A surface that mixes carboxylates with nonpolar side chains poses a chemical problem: a binder must cover the nonpolar groups without stripping water from charges it cannot pair. The site considered here is such a surface, on a bacterial DUF2958 domain-containing protein, and the binder is a nanobody of 125 residues. All structures and effects on binding are computed, not measured.

Target sequence: MGSQEECEDPILHVKFFTPDGGWTWYVVEGEPLPDRDYLFYGYVIGAEPEWGNFTLSELQSVRGKFNLPVERELWFEPTPFSVIEKRGY

Starting nanobody: QVQLVESGGGVVQPGRSLRLSCAASGSTLDNYLMGWYRQAPGKQRELVASIIVRIDRANYADSVKGRFTISRDNSKNTMYLQMNSLKPEDTAVYYCYALRLGSGSPPSPGPSRYWGQGTQVTVSS

Numbering is sequential along each chain and follows no antibody scheme. Initially, the binder's CDR2 and nearby framework meet target P34, D35, D37 and the helix bearing S57 and E58, while CDR3 hydrogen-bonds to the strand at target N53. Each trial modifies the running best, at first this starting design.

## Trial 1: L99V

Introduced into the running best, L99V in CDR3 produces a predicted loss in binding. Valine touches target L39 and N53, as leucine does, and binder L33 and L101 even gain contacts. These changes do not explain the loss, and the replacement is set aside.

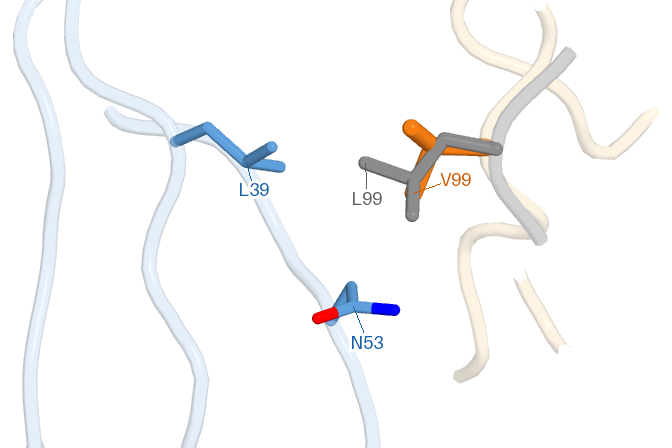
L99V beside target L39 and N53, with the old side chain gray, the new one orange and target residues blue. The close-ups each come from a single predicted structure, whose polar contacts are dashed; the description keeps to bonds found in a majority of the models.

## Trial 2: I55F

If we introduce I55F in CDR2, we see much looser predicted binding. Isoleucine rests against target S57 and E58, whereas the variant cannot be placed reliably on the target. The aromatic ring may be too bulky to lie against this helix, so isoleucine stays.

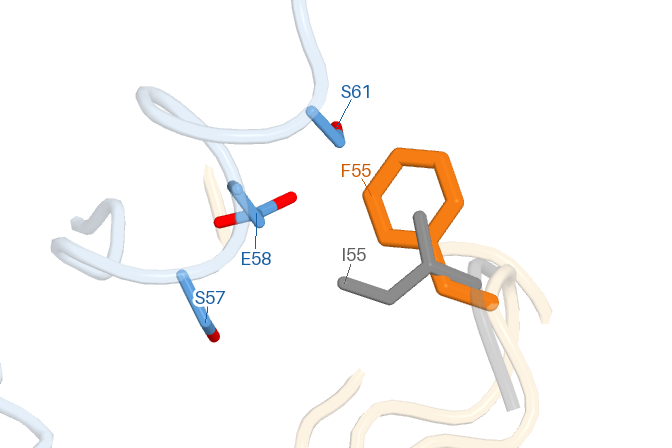
I55F laid onto the earlier design's pose, near target S57, E58 and S61.

## Trial 3: I52S

When I52S is modeled in CDR2, the complex is destabilized. Isoleucine covers target T55 and E58, but serine only grazes E58. Although binder L33 picks up target L33, serine probably leaves too little side chain to fill the space, and it is not kept.

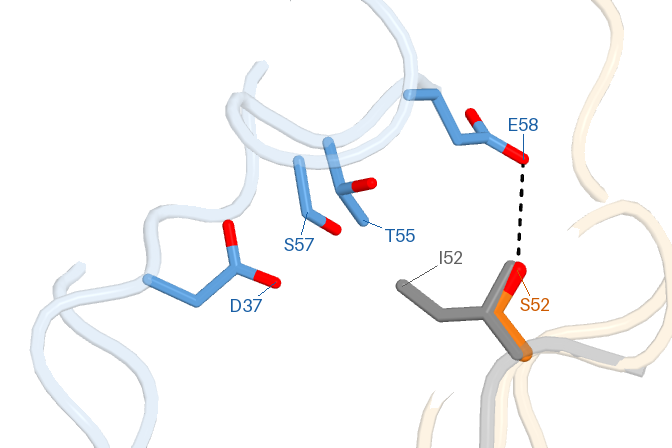
I52S among target D37, T55, S57 and E58.

## Trial 4: S103N

The predicted interface after S103N in CDR3 is about as stable as before. Serine's hydrogen bond to target W25 gives way to glancing contacts with W23 and E58. That bond therefore seems to contribute little, and the running best is unchanged.

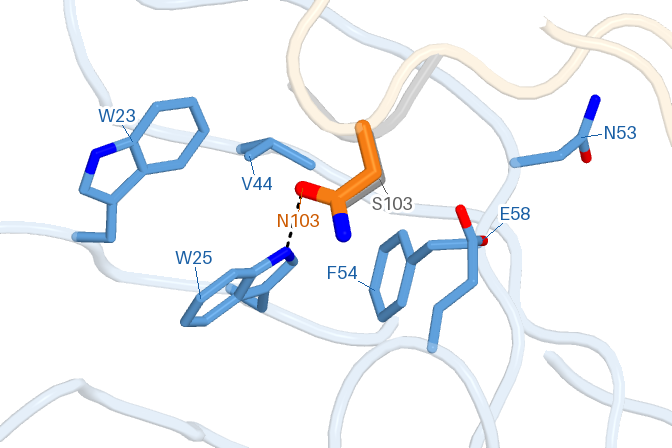
S103N near target W23, W25 and E58.

## Trial 5: L99V, G102L and G110R

With L99V, G102L and G110R together in CDR3, the binder is predicted to bind more avidly, and this variant becomes the running best. Binder L102 retains glycine's main-chain hydrogen bond with target N53 and adds a side chain across V44, E50, W51 and G52. V99 keeps the neighbors leucine had, and R110 finds no lasting partner. Elsewhere, binder R113 gains a salt bridge to target E31, and I55 leaves target S57.

The new nonpolar contact at 102 is an attractive explanation, particularly as L99V alone is unfavorable. However, R110 also adds positive charge near an acidic protein, and the contributions are not separated.

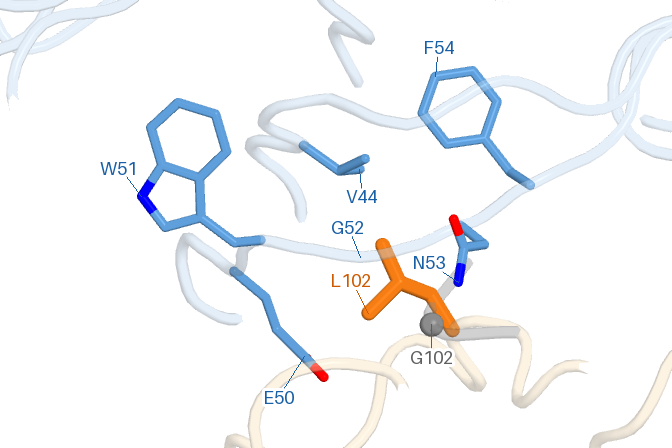
G102L against target V44, E50, W51, G52 and N53.

## Trial 6: P106E

Introduced into the running best, P106E in CDR3 produces a computed gain in binding and is carried forward. Both proline and glutamate merely brush target E50, so the contacts offer no explanation. Releasing proline's backbone constraint may help the loop settle.

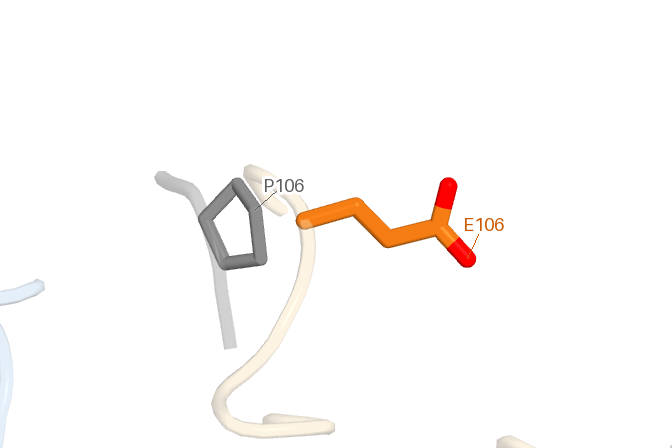
P106E, with no target residue close enough to be drawn.

## Trial 7: I52T

If we introduce I52T, we see tighter predicted binding, and the variant becomes the running best. Threonine gives up target T55 but stays against E58, while binder L33 gains target L39 and binder I55 regains S57. Unlike serine, threonine preserves isoleucine's β-branch, and may supply enough bulk while letting its neighbors approach. The comparison is imperfect, since serine was tried before CDR3 changed.

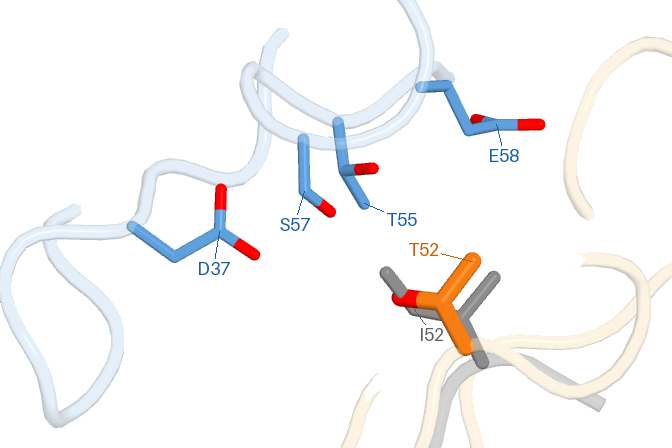
I52T among target D37, T55, S57 and E58.

## Trial 8: D30R

When D30R is modeled in CDR1, the complex is essentially unaffected. Neither residue holds a contact with the target, although binder R54 forms a salt bridge with target E58. Extra positive charge at this position apparently offers little, and aspartate remains.

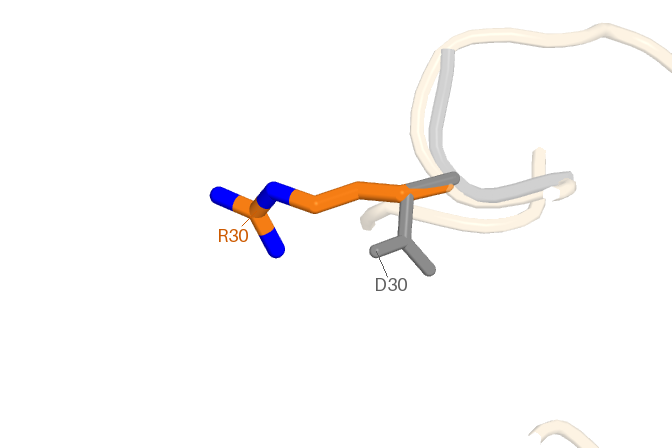
D30R, with no target residue near enough to appear.

## Trial 9: P111G

The modeled interface after P111G in CDR3 is about as stable as before. Position 111 stays clear of the target, but the loop's contacts shift: binder P107 reaches target E50, S108 hydrogen-bonds to the backbone of W51 and N53, and L102 loses W51. These exchanges may cancel, and the replacement is not adopted.

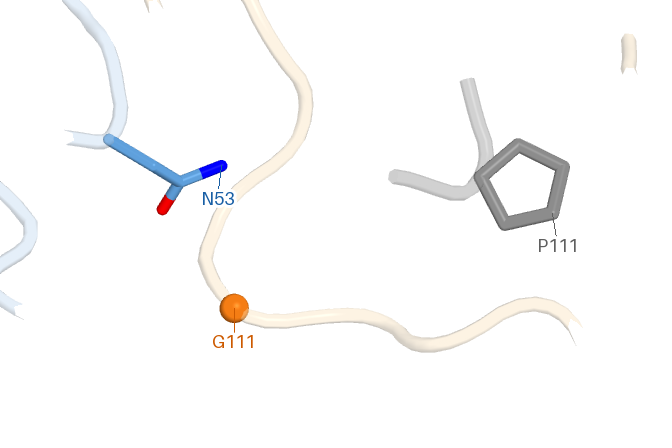
P111G near target N53, with the old binder laid onto the new pose.

## Trial 10: G104Q

With G104Q in CDR3, the binder is expected to bind much as before. Glycine skims target E50, whereas glutamine lies against W23. There seems to be room for a side chain, but this contact brings no evident benefit, so glycine stays.

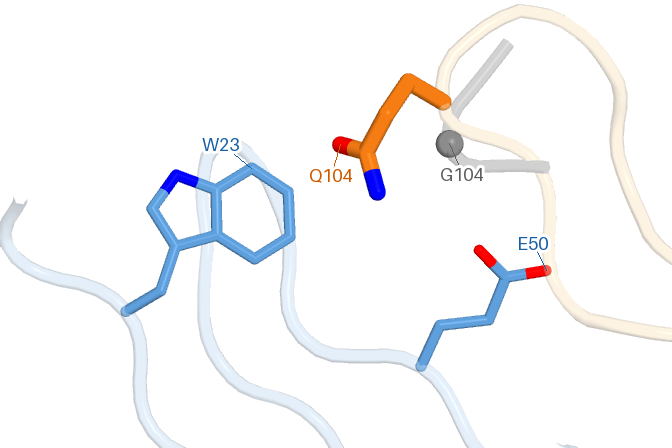
G104Q with target W23 and E50.

## Trial 11: V99P

Introduced into the running best, V99P produces a large predicted loss in binding and is discarded. Proline keeps target L39 but loses N53, and binder L33, T52 and I55 lose target L39, E58 and S57, respectively. New hydrogen bonds from binder Y37 and Y97 to target E31, and from S112 to E5, do not compensate. Proline probably distorts the base of CDR3 and shifts the whole binder.

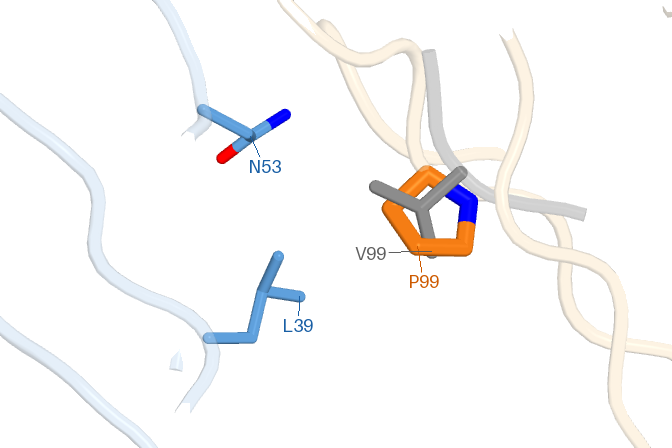
V99P beside target L39 and N53.

## Trial 12: R57Y, A58N and N59H

If we introduce R57Y, A58N and N59H in CDR2, we see looser predicted binding, and none is kept. Binder Y57 still meets target S57, and position 58 remains marginal to D35. H59 preserves the hydrogen bond to D37 and the contact with P34, but trades D35 for closer contact with target L33 and D37. Binder Y60 loses its backbone hydrogen bond to D35, and L101 leaves T55. A weaker hold on the D35 loop may be responsible, though no single replacement can be blamed.

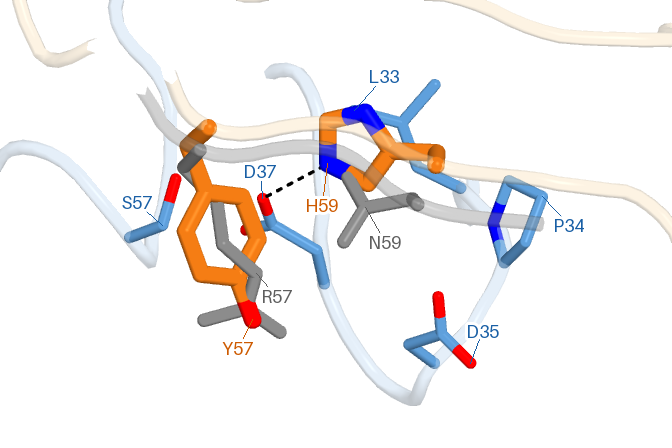
N59H and R57Y with target L33, P34, D35, D37 and S57.

## Trial 13: L102F, G104R and R113H

When L102F, G104R and R113H are modeled together in CDR3, the complex is destabilized, and the running best stands. F102 keeps target V44, E50 and the backbone bond with N53, but exchanges W51 and G52 for W23, which R104 also touches. H113 forfeits the salt bridge to target E31 and makes only faint contacts. New polar interactions from binder R54, R57 and S108 do not offset the changes. Either the poorer strand coverage or the lost ion pair could account for the result.

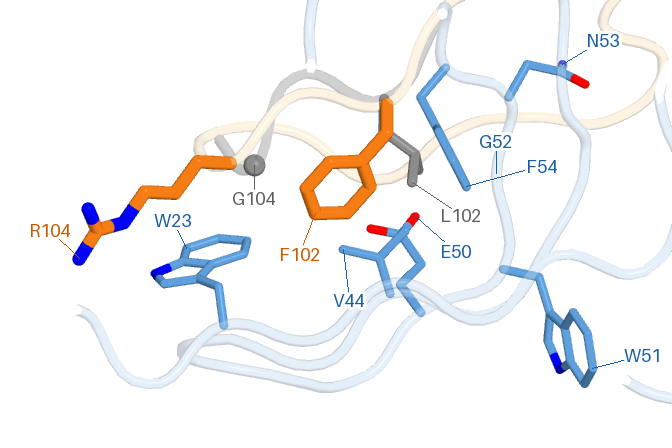
L102F and G104R near target W23, V44, E50, W51, G52 and N53.

## Trial 14: L33N

The predicted interface after L33N in CDR1 is far less stable, and the replacement is rejected. The binder's leucine sits against target L33 and L39, whereas asparagine yields no dependable model of the complex. A polar amide is presumably a poor partner for this nonpolar patch.

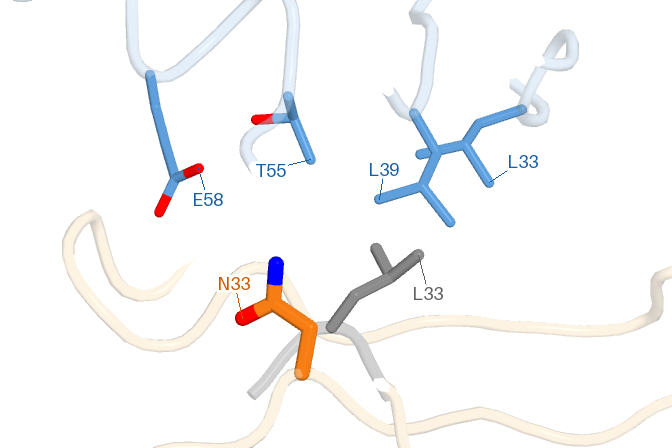
L33N in the binder, near target L33, L39, T55 and E58.

## Trial 15: L102P

With L102P, the binder is predicted to bind far less avidly, so leucine is retained. Proline touches target E50, G52 and N53 but loses V44, W51 and the main-chain bond with N53. Binder L33 and L101 also lose contacts, while R54 and S108 gain polar ones. Glycine, leucine and phenylalanine all make that main-chain bond, which suggests that proline's missing amide hydrogen and rigid backbone are the difficulty.

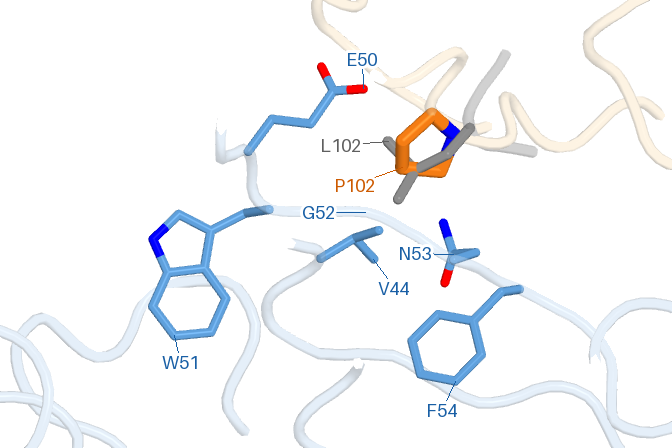
L102P along target V44, E50, W51, G52 and N53.

## Trial 16: L33I

Introduced into the running best, L33I produces a large computed loss in binding and is not kept. Isoleucine makes only tenuous contact with target L33, L39 and T55. Binder T52 loses E58 and L101 loses T55, although R54 and R110 find polar partners. Since leucine and isoleucine are isomers, shape appears to matter alongside hydrophobicity: branching next to the backbone may prevent a close fit.

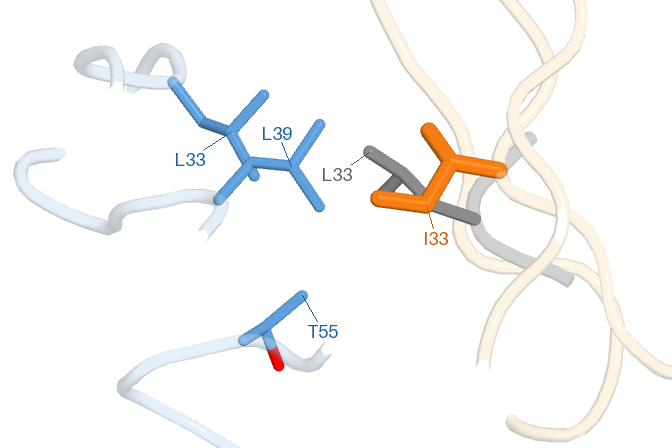
L33I in the binder, near target L33, L39 and T55.

## What the target asks of a binder

The overall best is the design from trial 7, carrying I52T, L99V, G102L, P106E and G110R. Its modeled interface is confident, and its predicted binding is far better than that of the starting design.

Final sequence: QVQLVESGGGVVQPGRSLRLSCAASGSTLDNYLMGWYRQAPGKQRELVASITVRIDRANYADSVKGRFTISRDNSKNTMYLQMNSLKPEDTAVYYCYAVRLLSGSEPSPRPSRYWGQGTQVTVSS

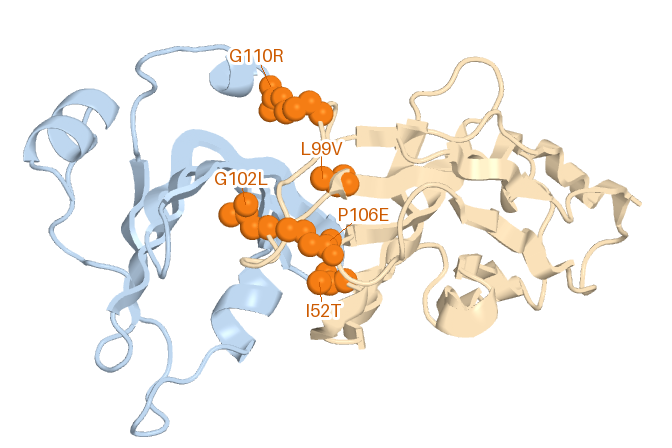
The final complex, with the target pale blue, the binder pale orange and side chains that differ from the start as orange spheres.

The predictions favor closely fitted aliphatic side chains around a backbone pairing with target N53. Binder position 33 prefers leucine against target L33 and L39. Position 102 needs a backbone able to bond with N53, and leucine there also covers V44 and E50 to G52. Position 99 accepts leucine or, alongside the other CDR3 replacements, valine. Against the target helix, threonine is favored at 52 and isoleucine at 55.

Polar contacts complete the modeled interface: binder N59 with target D37, Y60 and K65 with D35, R100 with N53, and R113 with E31. None is tested alone, but they seem worth preserving. The replacements tried singly at 30, 103, 104 and 111 make little predicted difference, while glutamate at 106 helps for unclear reasons.

The predictions argue against proline at 99 or 102, asparagine or isoleucine at 33, phenylalanine at 55 and serine at 52. They also caution against valuing new polar contacts for their own sake, since several of the poorest variants gain them while losing close fit elsewhere.